# Antibody design against an arrestin-like N-terminal domain-containing protein

Target, an arrestin-like N-terminal domain-containing protein from unclassified Picosynechococcus: MIDLQLEQSQIALSHTLSGEFTWQPDNPDKEPKSAKVSMAWFTEGRGTRDYQTVVSQSIEPERLLKFRQRPFEFQLAVPYDAPLTYNGHMFRLMWEVEVRIVFPGIFRPKEKVTQIIQVVPH

Starting antibody Fv, with heavy (HC) and light (LC) chains each numbered sequentially: VH: QVQLVQSGGGLVKPGGSLRLSCAASGFTLDLYDMSWIRQAPGKGLEWVSDITPKYNFAEYADFVKGRLTISRDNVKNSMYLHMNSLRVEDTAVYYCARYELGFDVWGQGTLVTVSA VL: EIVMTQSPGTLSLSPGETATLSCRASQMLRFKIVAWYQQRRGQAPRLLIYGASNRYTDTPDRFRGSGSGTDFILTISRLEPEDFAVYYCQYARSSTVTFGQGTKLEIK

Structure prediction before any mutation:
Amino acid sequence: MIDLQLEQSQIALSHTLSGEFTWQPDNPDKEPKSAKVSMAWFTEGRGTRDYQTVVSQSIEPERLLKFRQRPFEFQLAVPYDAPLTYNGHMFRLMWEVEVRIVFPGIFRPKEKVTQIIQVVPH
Amino acid sequence: QVQLVQSGGGLVKPGGSLRLSCAASGFTLDLYDMSWIRQAPGKGLEWVSDITPKYNFAEYADFVKGRLTISRDNVKNSMYLHMNSLRVEDTAVYYCARYELGFDVWGQGTLVTVSA
Amino acid sequence: EIVMTQSPGTLSLSPGETATLSCRASQMLRFKIVAWYQQRRGQAPRLLIYGASNRYTDTPDRFRGSGSGTDFILTISRLEPEDFAVYYCQYARSSTVTFGQGTKLEIK
């Protein structure tokens, strides 16, 4: 289980979002292969659905063992030229922060958590 | 009978080197998050460094500045603090400790004295 | 960077009284991963409380931890002679560990 806590749920373009997470593995005997913390936007509603990761921070597998009991800090910078959050009836542009931990295996089992954020003008 | 037994302290001149040892019994040291914590005479506790289970990924307090290095020897079920370029302000009792929800097992402490 | 500030520096009480020890974080702690330690003279520290409020193995029930956000409290009821020692609070992250500067609990 991943517990993700963000400093704030709304952030302006060109600003940095800070957060922390802890990880209590579902299977403590499995060693993780990789982990990432990322920020992405995606579209909902009518039309083509898109998903775009704009910034990510990779975490070394060796450091993941500490996250079992101690919070991992991260900072993600919102690009200057990223799209804003838009919540229309026919079309929505949404943003999320994701923590993803991937394990070895045929189907690449993973644990993840996401939180919706709002990206607003500078 | 979970226990940490320390050795290797002593008196050394500024700029000198020393190696502290911490031997575990009653548990496998490689499976736990292990730290060094120091206490200057009459002062509080100060975290120095830690090392991850299984891998040798280490973190260090900012004041270390590459002078101290933590390591682990799984055959001897022991960990070490390699101390170089020692300064007078490094004078302290050094504890090794196991982290499990908090520092739940502590060594007896080893005095390091850095004096001209 | 998070600093843990303890108060008072010294607390003078008699056996049977109740001690209240304070630990303040320099910023809000998103996770309540705060521990309390007792250090008797000439000994290594001993874990009393973890996760702000959970008693560690063999910690007497007269020791109670509480708090959230920036303010954390250790309460020691019905003080025994062996309880007069130095107490440290501590917060840990993946990259660093921070101790408070200590509160000395001394006999009046």

Nothing here is measured in a lab: every structure and outcome is a computer prediction.

## Candidate 1

HC T52 in CDR-H2 rests against target K66. LC S94 in CDR-L3 touches target F67 and F72 and shares a backbone hydrogen bond with P71. What does HC T52→S + LC S94→N do to the starting design?

Result: The modelled interface improves, and both replacements are kept. HC S52 only grazes the target. LC N94 gives up target F67 but packs on E73 and hydrogen-bonds to its backbone. The longer amide may help by reaching this strand, though neither replacement is tested alone.

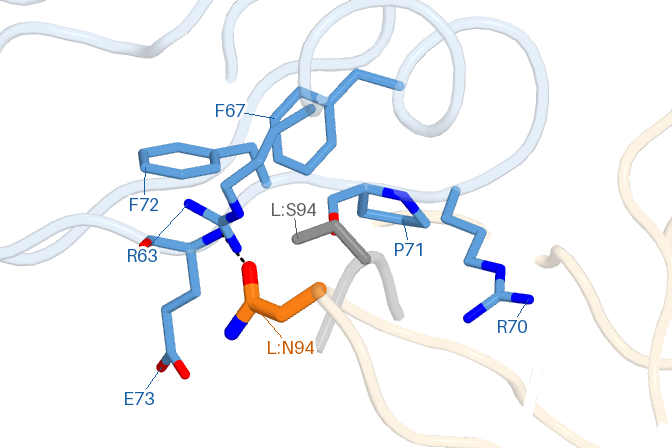
LC S94→N near target F67, P71, F72 and E73, with the old side chain gray, the new one orange and the target's residues blue. Each close-up shows one of several predicted models, with close polar atoms joined by dashes; some don't hold up in repeat predictions, and the text doesn't count them.

## Candidate 2

HC D33 in CDR-H1 forms a salt bridge with target R70, while HC E100 in CDR-H3 just brushes Q69. How does HC D33→P + HC E100→D compare with the best design so far?

Result: It is expected to be a stronger binder and is carried forward. HC P33 packs on target K66, HC D100 hydrogen-bonds to Q69, and the HC L31 backbone bonds to R68. A closer fit along the target's helix and following loop plausibly outweighs the lost salt bridge.

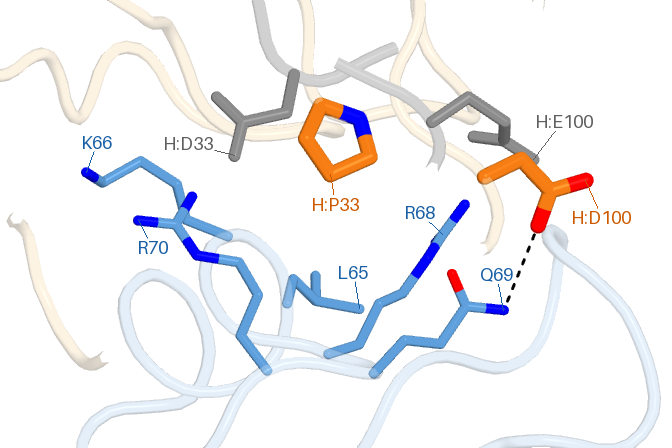
HC D33→P + HC E100→D beside target K66, R68, Q69 and R70.

## Candidate 3

HC E59 in CDR-H2 pairs with the charge of target K66. LC F31 in CDR-L1 lies across target D3 to Q5, E20 to T22, and P71. What follows from HC E59→Y + LC F31→Y?

Result: The pair is predicted to weaken binding greatly and is dropped. The model cannot place the antibody reliably, so new contacts are unknown. Losing the acid or crowding a hydroxyl against the target's strands could each be responsible.

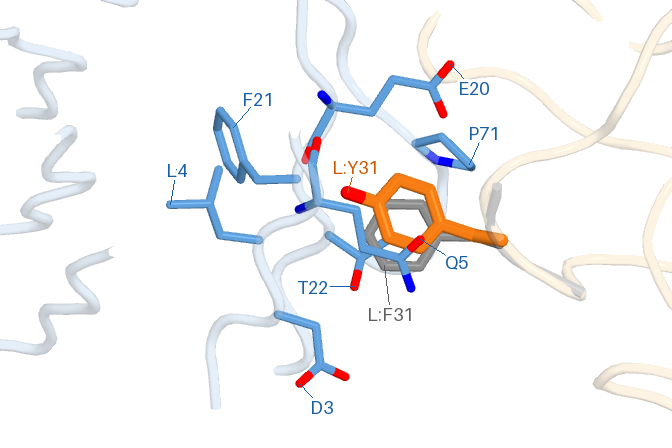
LC F31→Y, overlaid on the earlier pose, with target D3, Q5, E20, T22 and P71.

## Candidate 4

HC Y55 in CDR-H2 hydrogen-bonds to target E31 and covers the helix residues P61, E62 and L65. HC Y99 in CDR-H3 leans on target R70. How does HC Y55→D + HC Y99→L fare?

Result: The modelled interface deteriorates, so neither replacement stays. HC D55 touches only target E62, placing two negative charges together. HC L99 packs on target Q69 instead of R70, and HC D100 and L101 lose their hydrogen bonds to Q69. Both lost ring packing and charge repulsion probably contribute.

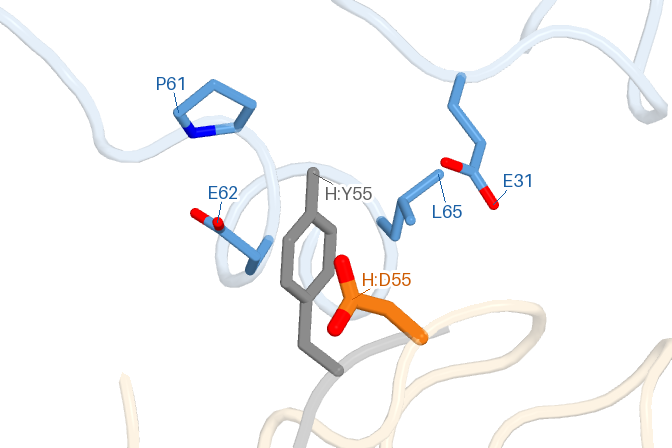
HC Y55→D beside target E31, P61, E62 and L65.

## Candidate 5

HC P33 sits against target K66, and HC Y55 spans target E31 and the helix. What happens with the larger rings of HC P33→Y + HC Y55→W?

Result: This is expected to be a much weaker binder, with no dependable pose, and is set aside. Tyrosine may be too bulky beside target K66, or tryptophan may be unable to reproduce the old hydroxyl's bond to E31.

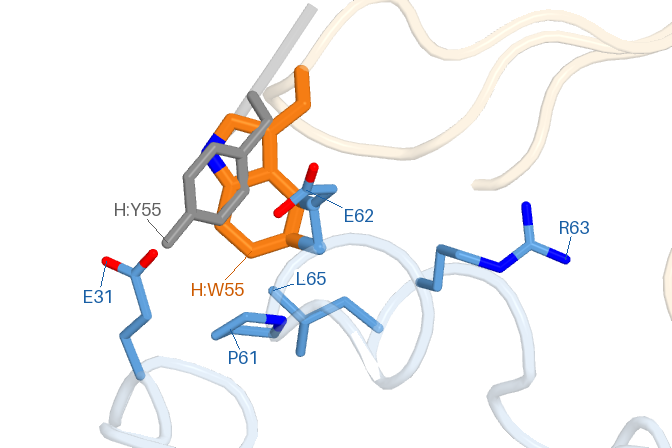
HC Y55→W beside target E31, P61, E62 and L65.

## Candidate 6

In CDR-L3, LC S95 lightly touches target F67 and R70, and LC T96 grazes R70. What is the effect of LC S95→G + LC T96→P?

Result: The change is predicted to boost binding, giving a new best design so far. LC P96 makes no lasting contact, but the backbones of LC G95 and R93 now hydrogen-bond to target R70, and LC N94 packs on F67. Target R70 loses its bonds to HC D50 and the LC N94 backbone. Flexible glycine beside rigid proline may shape the loop to fit around this arginine.

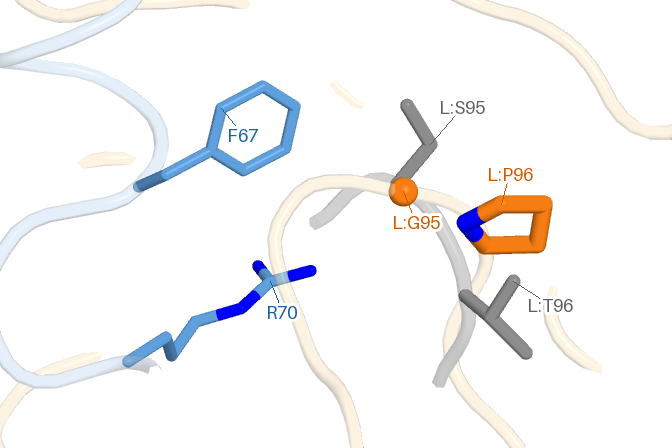
LC S95→G + LC T96→P near target F67 and R70.

## Candidate 7

LC R93 forms salt bridges with target E20 and E73 and packs on P71. Its backbone, like that of LC G95, bonds to target R70. Where does LC R93→V + LC G95→R lead?

Result: The modelled interface deteriorates sharply, leaving no trustworthy pose, and the candidate is discarded. Valine cannot pair with the two target acids, and the new arginine may be repelled by target R70.

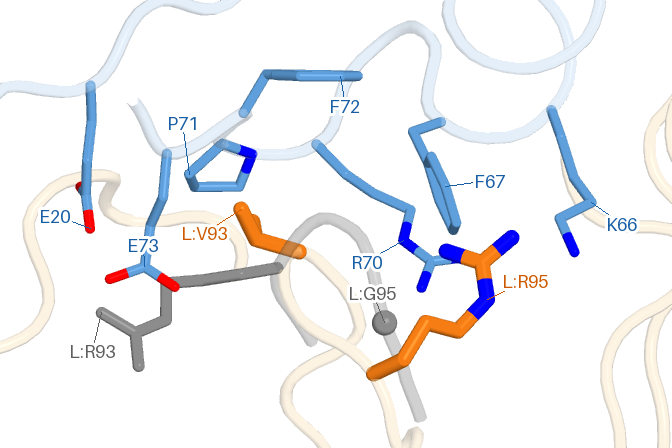
LC R93→V + LC G95→R, overlaid on the earlier pose, with target E20, R70 and E73.

## Candidate 8

HC Y32 in CDR-H1 packs on target P28. HC K54 in CDR-H2 forms a salt bridge with D29 and touches E31 in the same target loop. What does HC Y32→Q + HC K54→T do?

Result: It is predicted to diminish binding severely and is not kept. The antibody's position becomes uncertain. Removing both a ring against proline and a positive charge beside two acids probably loosens the hold on this loop.

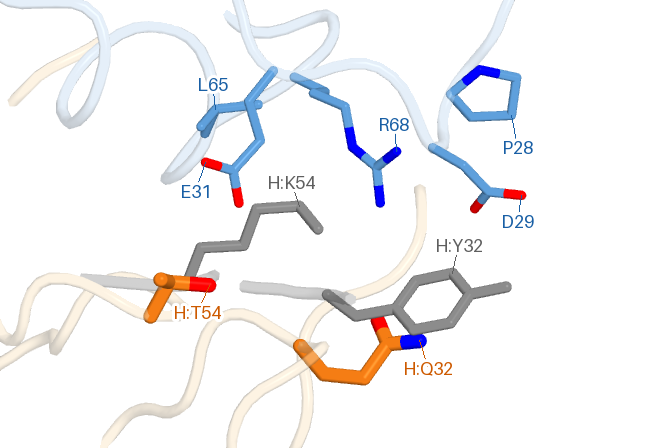
HC Y32→Q + HC K54→T near target P28, D29 and E31.

## Candidate 9

HC P33 contacts target K66, while HC Y55 reaches target E31, P61, E62 and L65. How do the small branched side chains of HC P33→V + HC Y55→T compare?

Result: A much weaker binder is expected, and the best design so far stands. HC V33 still packs on target K66, but HC T55 reaches only E62, and contacts with P28 and D29 disappear. New salt bridges to target R63 and R70 do not make up the difference. Tyrosine's reach from helix to loop is the likelier loss, although valine may share the blame.

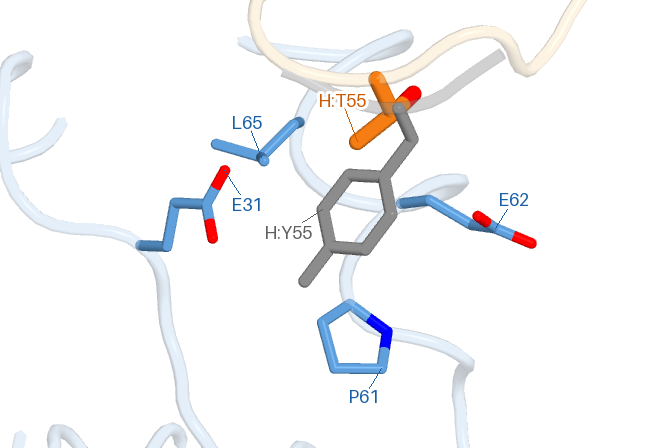
HC Y55→T beside target E31, P61, E62 and L65.

## Candidate 10

HC I51 in CDR-H2 has only a faint contact with target K66. LC N94 packs on target F67 and F72 and bonds to the backbone at P71 and E73. What comes of HC I51→D + LC N94→Y?

Result: Binding is predicted to weaken drastically, with no credible pose, so both are dropped. Tyrosine may not fit where the amide meets the target strand. Aspartate could also disturb the antibody's own packing, since this isoleucine usually points inward.

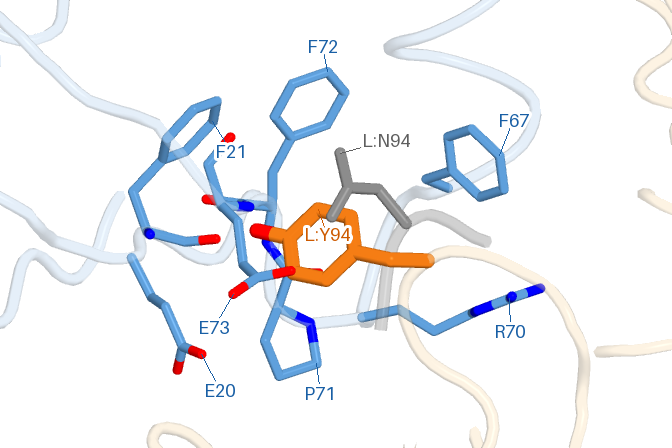
LC N94→Y, overlaid on the earlier pose, with target F67, P71, F72 and E73.

## Candidate 11

HC Y99 lies against target R70, and LC R93 links target E20 and E73. What is the outcome of HC Y99→R + LC R93→I?

Result: The modelled interface deteriorates greatly, and the candidate is left behind. No reliable pose emerges. As in candidate 7, the acidic pair loses its partner while an arginine is introduced near target R70, so the two possible causes remain entangled.

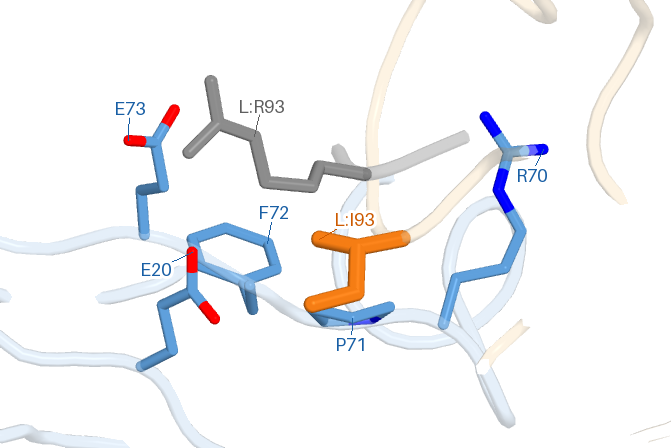
LC R93→I, overlaid on the earlier pose, with target E20, P71 and E73.

## Candidate 12

HC L101 in CDR-H3 packs on target Q69 and hydrogen-bonds to it through the backbone. LC I33 in CDR-L1 touches target P71. How does HC L101→Y + LC I33→T perform?

Result: The pair is predicted to strengthen binding and joins the best design so far. HC Y101 keeps both interactions with target Q69 and also reaches Q24, while LC T33 still packs on P71. The ring's added reach is a plausible explanation, though threonine may contribute.

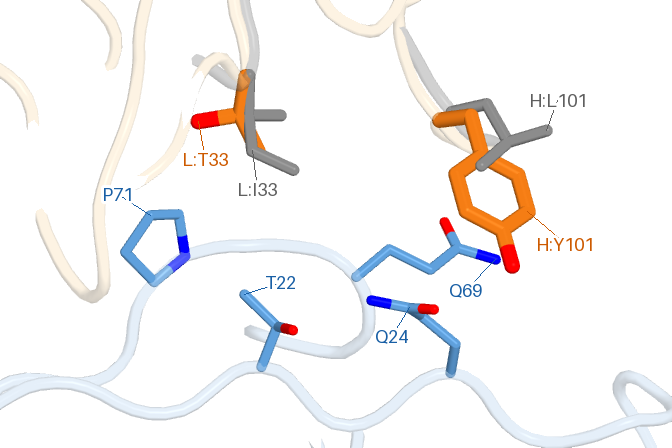
HC L101→Y + LC I33→T near target Q24, Q69 and P71.

## Candidate 13

HC S52 and HC E59 both pack on target K66, the glutamate also forming a salt bridge. What happens with HC S52→R + HC E59→P?

Result: The candidate is expected to be a far weaker binder, cannot be placed with confidence, and is rejected. Target K66 would lose an acidic partner and gain a bulky positive neighbour. Proline may also distort the antibody strand.

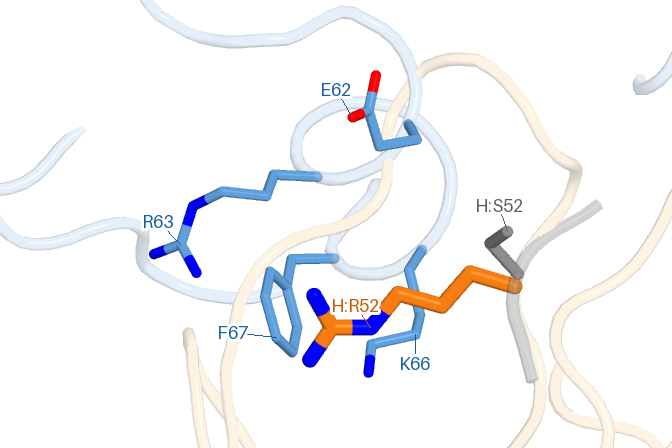
HC S52→R, overlaid on the earlier pose, with target E62, R63 and K66.

## Candidate 14

HC F57 in CDR-H2 covers target E62, R63 and K66. LC R30 in CDR-L1 forms salt bridges with target E7 and E20, and its backbone bonds to Q5. What does HC F57→Y + LC R30→L change?

Result: Predicted binding is essentially unchanged, and the best design so far is retained. HC Y57 covers the same residues. LC L30 loses the salt bridges and hydrogen bond but packs on target Q5, E7, G19 and E20. Packing may be enough here, unless the two replacements offset each other.

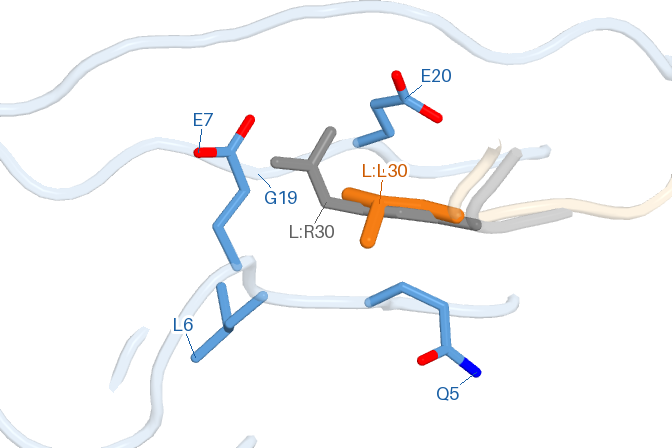
LC R30→L beside target Q5, E7, G19 and E20.

## Candidate 15

LC N94 holds the target backbone at P71 and E73 and touches F67 and F72, while LC G95 bonds to target R70. What results from LC N94→G + LC G95→S?

Result: The pair is predicted to diminish binding heavily, leaves the pose unresolved, and is not adopted. Glycine removes the amide and its packing, and serine may disfavor the loop's current bend. Serine occupies LC position 95 in earlier workable designs, which casts more suspicion on the lost asparagine.

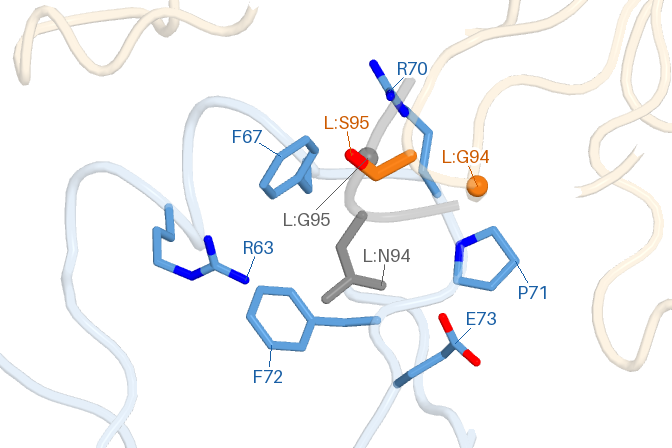
LC N94→G + LC G95→S, overlaid on the earlier pose, with target F67, R70, P71 and E73.

## The final design

The best overall is candidate 12, which includes the replacements from candidates 1, 2 and 6. It is expected to be a much stronger binder than the starting design, and its interface is modelled with confidence.

Final sequence: VH: QVQLVQSGGGLVKPGGSLRLSCAASGFTLDLYPMSWIRQAPGKGLEWVSDISPKYNFAEYADFVKGRLTISRDNVKNSMYLHMNSLRVEDTAVYYCARYDYGFDVWGQGTLVTVSA VL: EIVMTQSPGTLSLSPGETATLSCRASQMLRFKTVAWYQQRRGQAPRLLIYGASNRYTDTPDRFRGSGSGTDFILTISRLEPEDFAVYYCQYARNGPVTFGQGTKLEIK

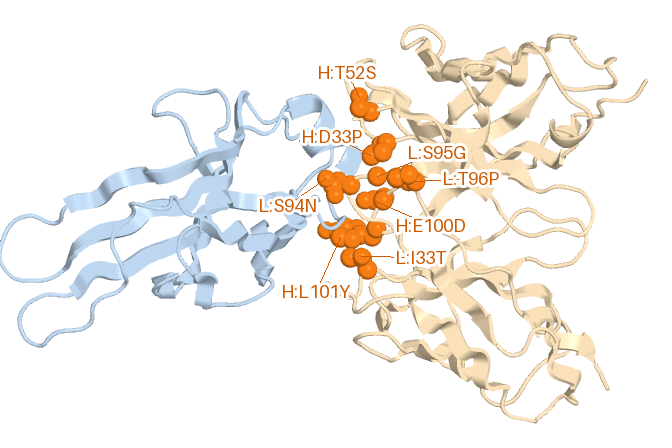
The whole final complex, with the target pale blue, the binder pale orange and side chains that differ from the start as orange spheres.

## What the predictions favor

Because replacements come in pairs, preferences at single positions are inferences.

Along the target's P61 to E73 stretch, the predictions favor surrounding K66 with acids at HC 50 and 59 and compact residues at HC 33 and 52. Tyrosine at HC 55 links the helix to target E31, with HC Y32 and K54 holding the adjoining P28 and D29. In CDR-H3, HC Y99 rests on target R70, a short acid at HC 100 bonds to Q69, and a ring at HC 101 extends to Q24.

On the light chain, they favor arginine at LC 93 between target E20 and E73, asparagine at LC 94 against the target backbone, and glycine then proline at LC 95 and 96 near R70. LC F31 covers the target's strands, and threonine suffices at LC 33 against P71. HC 57 appears to accept phenylalanine or tyrosine, and LC 30 arginine or leucine.

The predictions argue against adding positive charge beside target K66 or R70, placing an acid at HC 55 beside target E62, and removing the charged partners at HC 54, HC 59 or LC 93. Every candidate that replaces HC Y55 or LC N94, whether with something larger or smaller, is expected to be a weaker binder.